# Building a nanobody against a helical, tryptophan-centred site

A tryptophan is the landmark of this site. It lies on a helix of the target, an antibiotic biosynthesis monooxygenase from Bacillales, among nonpolar side chains, with charged residues nearby. The binder is a nanobody. Every structure and every effect described here comes from computation; no experiment has yet checked any of it.

Target sequence: MFVKIYQYRIQPNKEEEYLEIQEKAAAIYAKHIDLKSVHIIYNANHSKWIQITWFKDEESYNRGIKLVNKEIERKKDLWQAFQSVLESRN

Starting nanobody: QVQLQESGGGLVQPGGSLRLSCAASGSISDILAMGWYRQAPGKQRELVAAIFSEGITLYADSVKGRFTISRDNAKNTVYLQMNSLKPEDTAVYYCTAKDDFFGPDYWGQGTQVTVSS

Here is the predicted structure of the unmutated complex.
């Protein structure tokens, strides 16, 4: 079992767009990596979204992530959309 | 972990050119994208340019046609060639890297670019 945890601050009124991007990106991950589950939690105390993603194992993740990254590169509009909904750092 | 080191900032006249460099080191296999953000005084950080591992590029509209991002894979170094510089380009420029779509951005310390006569 291999787990990745991601955290984000999302711009006000961009939550629906963020969740649509999550769904599209998770579908790309699931093509290439044995994805067991994705949990998305909003922590109101810190104004952060937390993503907990469960994969079968680290070796299959390390191989599959290369294919994911190549597909993301061909879908640069999705990558750019994700950057546009993130709150500025600091 | 990835460490990023920027260089090449400085003072330049309007209409001039400057080339920024960013060397990546550490756990750098399979980086999805590297790029540049900038932050002017009193403004939010903005994406300037990004380059993916296979060479696809993105540019902010404000810099298209003037700035060119490139990568030297042998040196794990990304360059930003900045031509036809304007006072509005004055900012601290940060190199960034991302190793997967959801992963955290890695950030350099920043390099100052000042465009002034």
């Amino acid at each position: 079992m291999f787990v990745k945890i991601y955290q984000y601050r999302i711009q006000p009124n961009k939550e629906e767009e963020y969740l649509e991007i999550q769904e599209k990106a998770a579908a790309i991950y699931a093509k290439h990596i044995d994805l067991k589950s994705v949990h998305i939690i909003y922590n109101a105390n810190h104004s952060k979204w937390i993503q907990i993603t469960w994969f079968k194992d680290e070796e299959s993740y390390n191989r599959g992530i290369k294919l994911v990254n190549k597909e993301i590169e061909r879908k640069k509009d999705l990558w750019q959309a994700f950057q546009s909904v993130l709150e500025s750092r600091n | 972990q990835v460490q990023l080191q920027e260089s090449g900032g400085g003072l330049v006249q309007p209409g001039g050119s400057l080339r920024l460099s960013c060397a990546a080191s550490g756990s750098i296999s399979d980086i999805l994208a590297m790029g540049w953000y900038r932050q002017a005084p009193g403004k939010q950080r903005e994406l300037v340019a990004a380059i993916f591992s296979e060479g696809i590029t993105l540019y902010a509209d404000s810099v298209k046609g003037r700035f060119t991002i490139s990568r030297d894979n042998a040196k794990n170094t990304v360059y930003l060639q900045m031509n036809s510089l304007k006072p509005e380009d004055t900012a601290v420029y940060y190199c960034t890297a991302k190793d997967d779509f959801f992963g955290p951005d890695y950030w350099g310390q920043g390099t100052q670019v000042t465009v002034s006569s």

Numbering runs sequentially along each chain, so it does not follow antibody conventions. The landmark is target Trp79. In the starting model, binder residues Leu47, Ala50, Phe52, Leu58 and Phe101 all pack on it. CDR2 also runs along target Glu73, while CDR3 reaches Tyr6, Tyr8 and Tyr29. The starting nanobody is the first current lead.

## 1. F102H

This edit replaces a CDR3 phenylalanine with histidine, and predicted affinity is essentially unchanged. Phe102 packs on target Tyr6, Gln22, Ala25, Tyr29, Gln51 and Phe82, and its backbone hydrogen-bonds to Tyr8. His102 keeps the backbone bond and the packing on Tyr6, Tyr29 and Gln51, and adds hydrogen bonds to Gln22, Tyr29 and Gln51. The new polar contacts may offset the lost packing. Phe102 stays in the current lead.

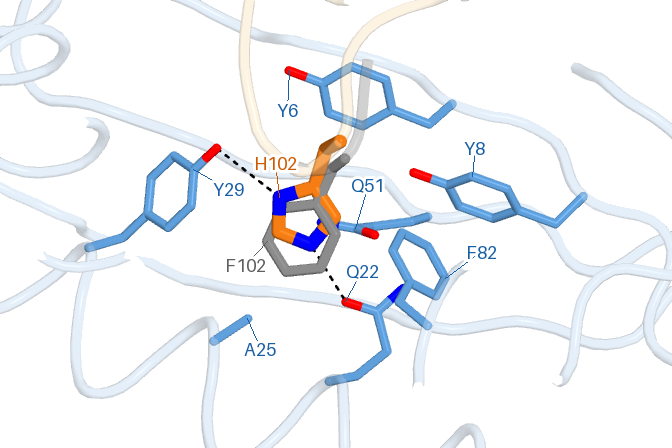
F102H beside target residues Tyr6, Tyr8, Gln22, Ala25, Tyr29, Gln51 and Phe82, with the old side chain gray, the new one orange and the target blue. Each close-up shows one of several predicted models, with close polar atoms joined by dashes; a bond that most other predictions lack is treated as absent in the text.

## 2. F101E

Here the neighbouring CDR3 phenylalanine becomes glutamate. The result is a large predicted loss. Phe101 packs on target Ile21, Ala25, Tyr29, Ile72, Leu78, Trp79 and Phe82, and its backbone hydrogen-bonds to Tyr29. The model gives no reliable placement for the variant, so its contacts cannot be read. A likely reason is that a negative charge fits poorly among such nonpolar neighbours. The edit is dropped.

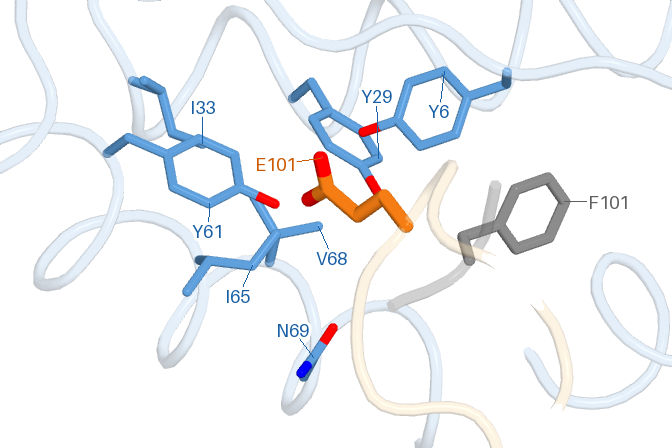
F101E, laid onto the earlier design's pose, with target residues Tyr6, Tyr29, Ile33, Tyr61, Ile65, Val68 and Asn69.

## 3. L32P, A33L, G55R and F102L

This variant changes two CDR1 residues, one in CDR2 and one in CDR3, and its predicted affinity is much lower. In the current lead, Leu32 packs on target Asn69 and Ile72, Ala33 only grazes Trp79, Gly55 makes a backbone hydrogen bond to Glu73, and Phe102 fills the space between Tyr6, Gln22 and Phe82. The variant's binding position is uncertain, so the contacts cannot show which edit does the harm. None is kept.

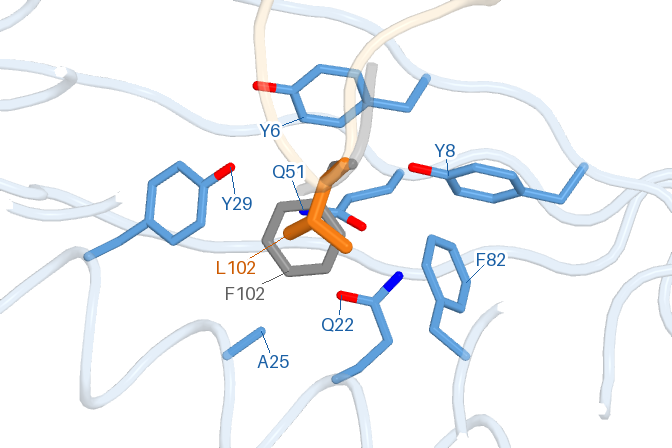
F102L with target residues Tyr6, Tyr8, Gln22, Ala25, Tyr29, Gln51 and Phe82.

## 4. F101L

Leucine replaces Phe101, giving a plain predicted loss. The side chain remains nonpolar, but it is smaller and has no aromatic ring, which may leave it a poorer partner for target Tyr29, Trp79 and Phe82. That is inference only, since the variant has no dependable modelled position. Phe101 remains.

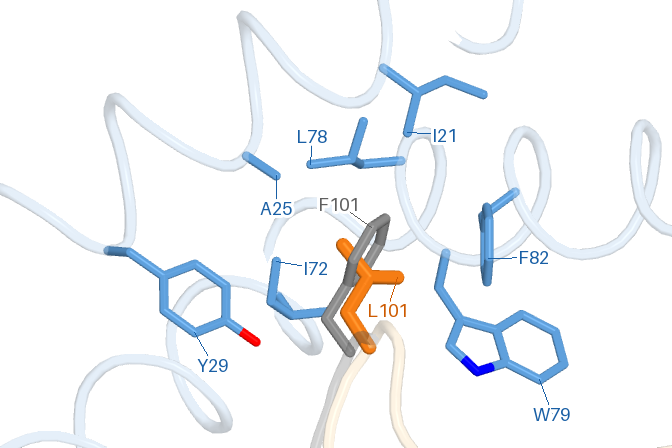
F101L with target residues Ile21, Ala25, Tyr29, Ile72, Leu78, Trp79 and Phe82.

## 5. D100E

This edit lengthens a CDR3 acid by one carbon and brings a large predicted gain. Asp100 hydrogen-bonds to target Tyr61 and packs on Ile65. Glu100 keeps both contacts and adds a salt bridge with Lys4, hydrogen bonds to Tyr6 and Tyr29, and packing on Tyr6. Elsewhere, binder Lys98 gains a hydrogen bond to Gln83, while Phe102 gains packing on Ala26 and a backbone hydrogen bond to Tyr29. The longer acid's reach to Lys4 probably contributes, though these other changes may matter too. D100E is carried forward into a new current lead.

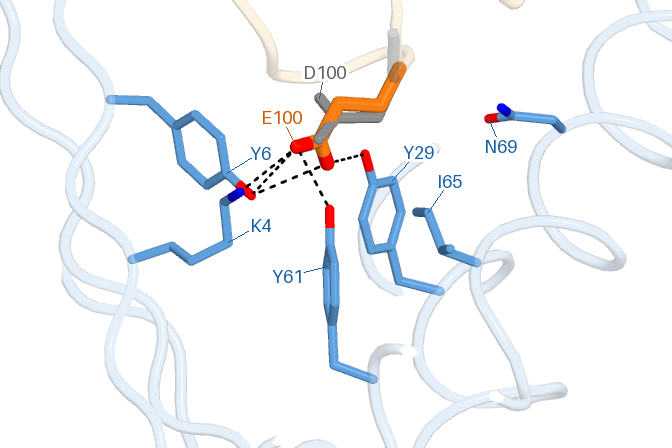
D100E with target residues Lys4, Tyr6, Tyr29, Tyr61, Ile65 and Asn69.

## 6. K98L, E100W, F101I and F102M

Four CDR3 residues change together, and predicted affinity falls sharply. The current lead uses Lys98 against target Phe82 and Gln83, Glu100 against Lys4 and three tyrosines, and the two phenylalanines against the nonpolar surface. The variant has no trustworthy pose. Losing the acid opposite Lys4 and both aromatic rings could each hurt, but the bundle cannot separate them. All four edits are left out.

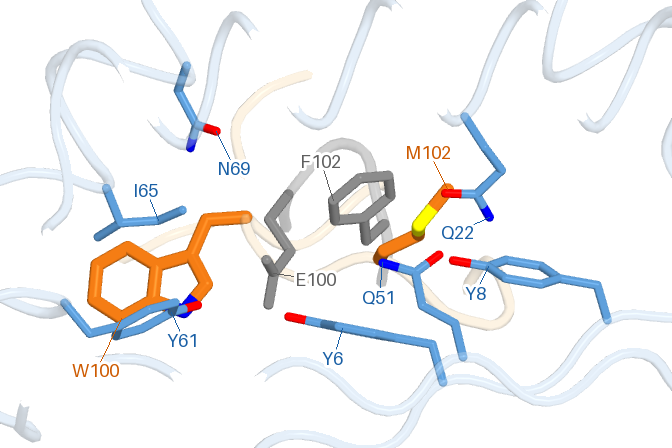
E100W and F102M, laid onto the earlier design's pose, with target residues Tyr6, Tyr8, Gln22, Gln51, Tyr61, Ile65 and Asn69.

## 7. E54D, L58K, E100Q and D105E

This variant combines two CDR2 edits with two in CDR3 and shows a large predicted loss. Asp54 loses the backbone hydrogen bond to target Glu73 and sits near that like charge, though it gains a salt bridge with Lys76. Lys58 gives up packing on Trp79 for a salt bridge with Asp77. Gln100 keeps Tyr61 and Ile65 but loses Lys4, Tyr6 and Tyr29, while Glu105 loses Asp105's hydrogen bond to Gln83. Binder Leu47 also comes off Trp79. Neutral Gln100 cannot form the salt bridge with Lys4, which may be part of the cost, but no single edit can be blamed. The current lead stands.

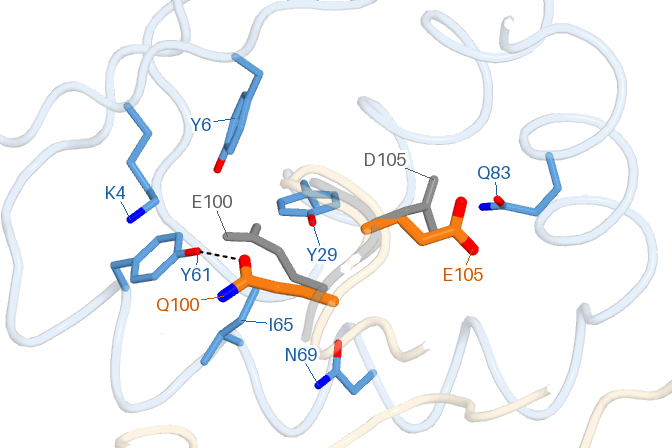
E100Q and D105E with target residues Lys4, Tyr6, Tyr29, Tyr61, Ile65, Asn69 and Gln83.

## 8. G55D, E100D, F101D and F102E

One CDR2 glycine and three CDR3 residues all become acids other than the ones they may have been, and the predicted loss is again large. Gly55 had supplied a backbone hydrogen bond to target Glu73, and the two phenylalanines had packed on largely nonpolar surroundings. No confident placement emerges for the variant. Added negative charge near Glu73 and in the nonpolar area is a plausible problem, but the shares of the four edits remain unknown. None is adopted.

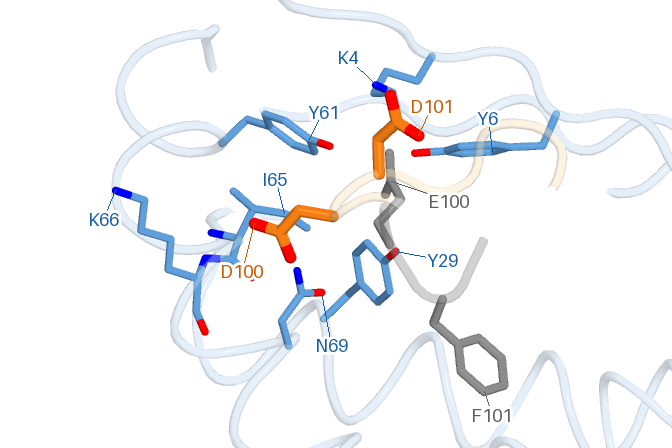
F101D and E100D, laid onto the earlier design's pose, with target residues Lys4, Tyr6, Tyr29, Tyr61, Ile65, Lys66 and Asn69.

## 9. I56T

A CDR2 isoleucine becomes threonine, for a clear predicted gain. Ile56 packs on target Glu73 and makes a backbone hydrogen bond to it. Thr56 preserves both contacts and adds a side-chain hydrogen bond to the same glutamate. A polar side chain probably suits this charged neighbour better than a purely nonpolar one. I56T joins D100E in the current lead.

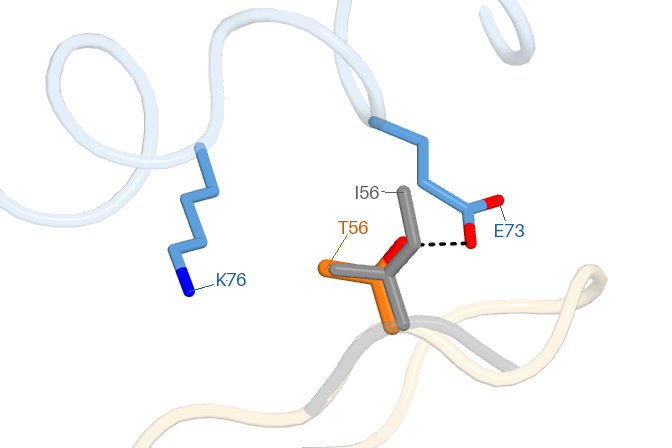
I56T with target residues Glu73 and Lys76.

## 10. G103S

Serine replaces a glycine late in CDR3, with no meaningful change in predicted affinity. Both residues make only marginal contact with target Tyr6. Binder Lys98 gains some packing on Gln83, apparently without much effect. With so little contact at position 103, a small side chain may simply have little to alter. Gly103 is retained.

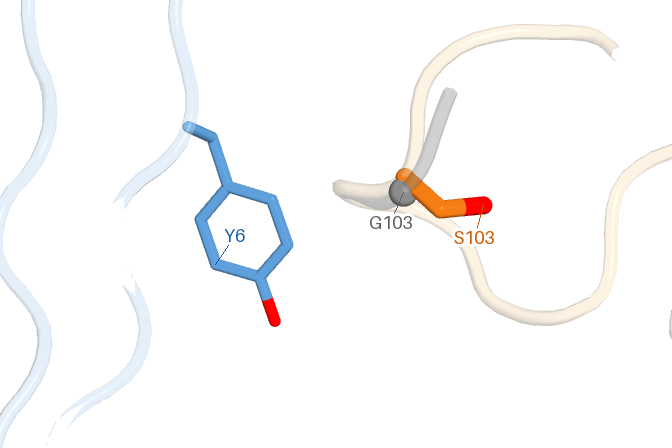
G103S with target residue Tyr6.

## 11. T56R

Arginine takes the place of Thr56, and predicted affinity stays level. Arg56 keeps the backbone hydrogen bond and packing on target Glu73 but loses the side-chain hydrogen bond, while adding packing on Arg74 and Lys76. Around it, binder Asp30 and Ser53 gain backbone hydrogen bonds to Asn69 and Glu73, Thr57 loses one to Lys76, and Glu54 now lies near the like-charged Glu73. Attraction to Glu73 may be offset by repulsion from the two basic residues. Thr56 stays.

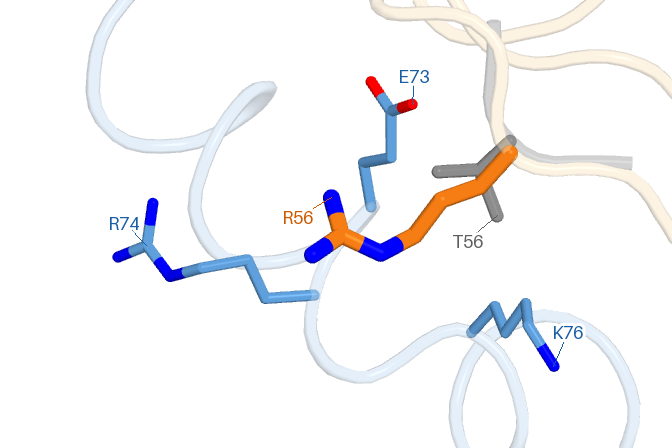
T56R with target residues Glu73, Arg74 and Lys76.

## 12. E54K, L58I, D99Y and G103S

Two CDR2 edits and two CDR3 edits together give a plain predicted gain. Lys54 keeps Glu54's backbone hydrogen bond to target Glu73 and its packing there, and also packs on Lys70. Ile58 retains Leu58's contacts with Lys76, Trp79 and Gln80. Tyr99 maintains Asp99's backbone hydrogen bond to Asn69, and Ser103 still touches Tyr6 only lightly. Replacing a like charge with an opposite one beside Glu73 may help, but the bundle does not isolate E54K. All four edits enter the current lead.

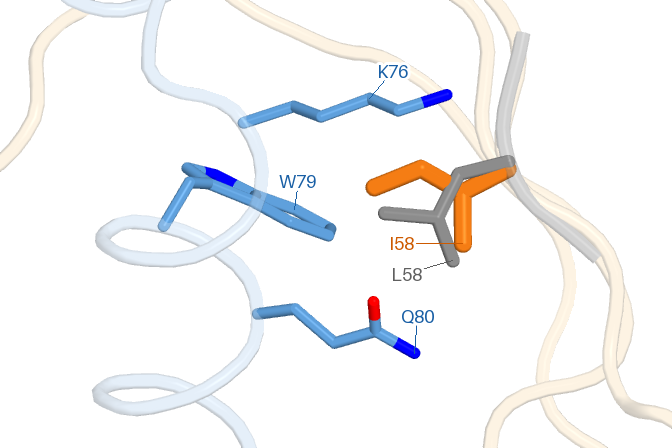
L58I with target residues Lys76, Trp79 and Gln80.

## 13. A33D, A50P, F101Y and S103A

This variant spans all three CDRs, and its predicted affinity is far lower. The whole pose shifts. Asp33 and Pro50 lose the packing that both alanines made on target Trp79. Tyr101 holds on to Ile72 and Trp79, gains Asn69 and Glu73, and leaves the rest of Phe101's surroundings; Phe102 now packs on Ile72, Leu78 and Phe82. Ala103 packs on Tyr6, while Tyr37 loses its hydrogen bond to Gln83. With so much moving at once, the loss has no single assignable cause. The current lead is unchanged.

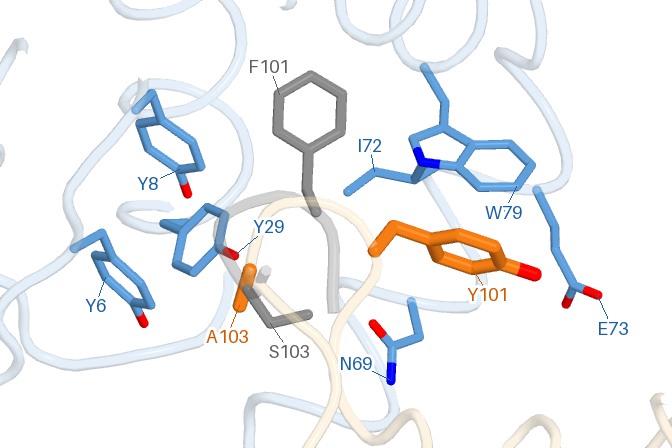
F101Y and S103A with target residues Tyr6, Tyr8, Tyr29, Asn69, Ile72, Glu73 and Trp79.

## 14. I58L

This edit returns position 58 to leucine, and predicted affinity barely moves. Either side chain packs on target Lys76, Trp79 and Gln80. The two are nonpolar and equal in size, which probably explains why they are interchangeable here. It also suggests that L58I added little to the earlier four-edit gain. Ile58 is kept.

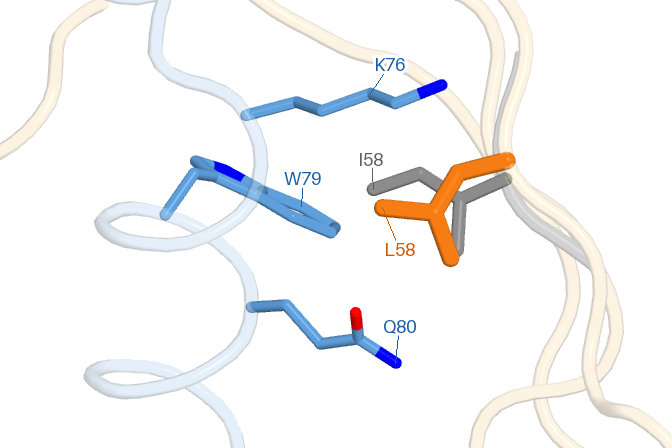
I58L with target residues Lys76, Trp79 and Gln80.

## 15. E100D

The CDR3 acid is shortened again, this time in the improved background, and there is no clear predicted change. Asp100 loses the salt bridge with target Lys4, the hydrogen bond to Tyr6, and packing on Tyr6 and Tyr61. It keeps hydrogen bonds to Tyr29 and Tyr61 and packing on Ile65. The contacts do not explain why the same exchange mattered so much in the starting background and so little here. Glu100 remains in the current lead.

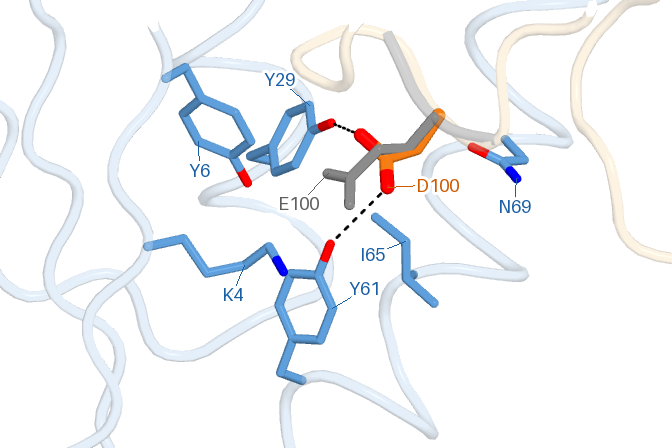
E100D with target residues Lys4, Tyr6, Tyr29, Tyr61, Ile65 and Asn69.

## 16. F101Y

Tyrosine replaces Phe101 on its own, at the price of a large predicted loss. Tyr101 still packs on target Ile21, Ala25, Ile72, Leu78, Trp79 and Phe82, and its side chain hydrogen-bonds to the backbone of Leu78. It loses both the packing on Tyr29 and the backbone hydrogen bond to it. Binder Leu32 comes away from Ile72, and Phe52 and Thr57 lose contacts with Lys76. The added hydroxyl may be poorly suited to this mostly nonpolar setting. Phe101 is retained.

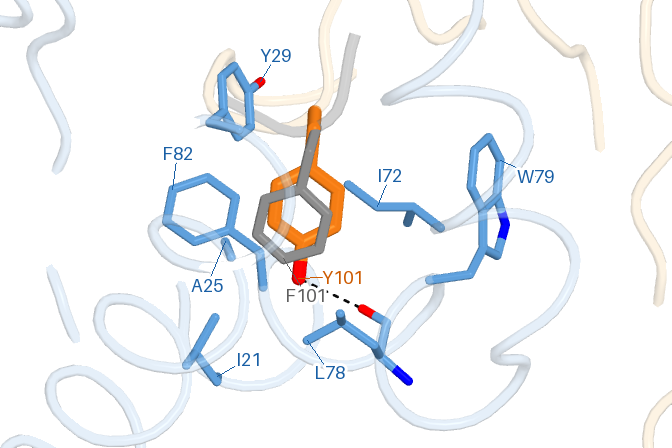
F101Y with target residues Ile21, Ala25, Tyr29, Ile72, Leu78, Trp79 and Phe82.

## 17. L32H, T56V, F102S and D105L

One edit in CDR1, one in CDR2 and two in CDR3 combine in a large predicted loss. The current lead's Leu32 packs on target Asn69 and Ile72, Thr56 hydrogen-bonds to Glu73, Phe102 packs around Tyr6 and Tyr29, and Asp105 hydrogen-bonds to Gln83. The variant cannot be placed reliably. Serine is much smaller than phenylalanine, and valine cannot replace threonine's side-chain hydrogen bond, so either could contribute. The bundle leaves that open, and none of it is kept.

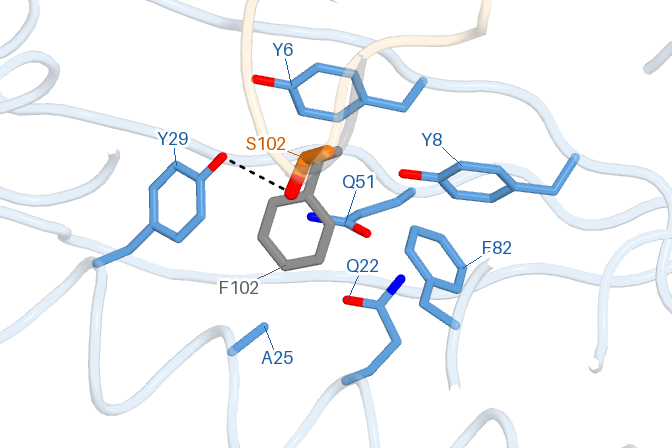
F102S with target residues Tyr6, Tyr8, Gln22, Ala25, Tyr29, Gln51 and Phe82.

## 18. F101G

Glycine removes the Phe101 side chain altogether, and predicted affinity drops steeply. Only a backbone hydrogen bond to target Trp79 remains at this position. Binder Phe102 picks up packing on Ile72, Leu78 and Phe82, but Leu32, Ala33 and Phe52 lose contacts with Ile72, Trp79 and Lys76 respectively. The loss of a large nonpolar side chain is the likely main cost, and Phe102 does not appear to make up for it. The current lead holds.

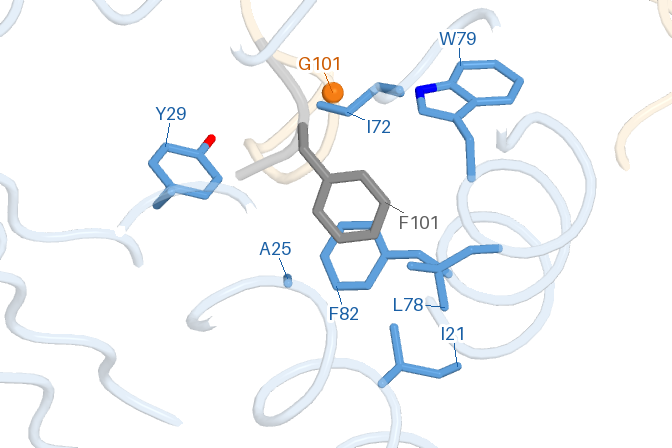
F101G with target residues Ile21, Ala25, Tyr29, Ile72, Leu78, Trp79 and Phe82.

## 19. L32T, G55R, T56L and F102Y

The last variant alters CDR1, two neighbouring CDR2 residues and Phe102, and it too carries a large predicted loss. Gly55 and Thr56 both engage target Glu73 in the current lead, and leucine cannot reproduce threonine's side-chain hydrogen bond. That may matter, but the uncertain pose and the four simultaneous edits prevent any firm assignment. All four are discarded.

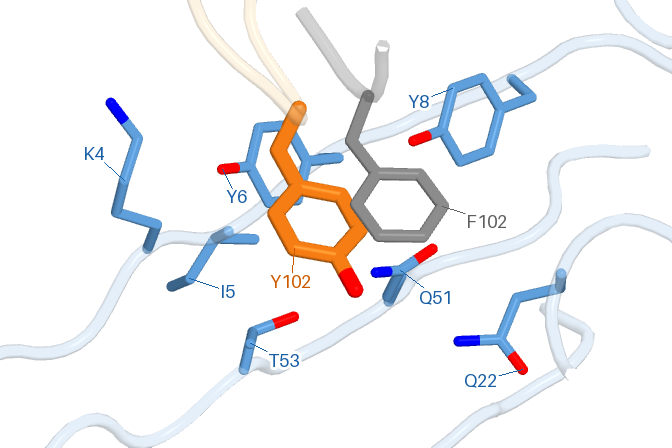
F102Y, laid onto the earlier design's pose, with target residues Lys4, Ile5, Tyr6, Tyr8, Gln22, Gln51 and Thr53.

## The resulting design

The best design overall is the variant from section 12. Relative to the start it carries E54K, I56T, L58I, D99Y, D100E and G103S, and its predicted affinity is far higher.

Final nanobody: QVQLQESGGGLVQPGGSLRLSCAASGSISDILAMGWYRQAPGKQRELVAAIFSKGTTIYADSVKGRFTISRDNAKNTVYLQMNSLKPEDTAVYYCTAKYEFFSPDYWGQGTQVTVSS

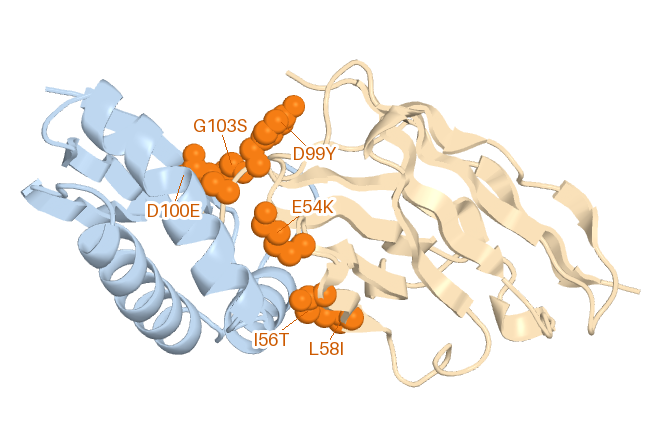
The whole final complex, with the target pale blue, the binder pale orange and the side chains that differ from the start shown as orange spheres.

## What this target wants from a binder

The predictions favor keeping phenylalanine at binder position 101, the clearest anchor. Glutamate, leucine, tyrosine and glycine each lose there as single edits, so the nonpolar surroundings of target Trp79 seem to call for a large aromatic side chain without added polarity. Next to it, Phe102 is a sound default. Histidine matched it in the starting background, but the other replacements were tried only in losing bundles, so their own effects are unknown.

At position 100 an acid is favored, facing target Lys4 and the tyrosines. Glutamate was much better than aspartate at first, yet equal to it later, so the benefit of length depends on background. Glutamine and tryptophan appeared only in bundles that lost.

Along target Glu73, a polar residue at position 56 looks best: threonine beat isoleucine, and arginine equalled threonine. Lysine at position 54 is reasonable on charge grounds but unproven alone, and extra acids near Glu73 are a risk. Position 58 accepts leucine or isoleucine against Trp79, while position 103 tolerates glycine or serine.

The predictions also advise caution with Leu32, Gly55 and Asp105, whose replacements appeared only in losing combinations. Testing those edits singly would show which of them matter.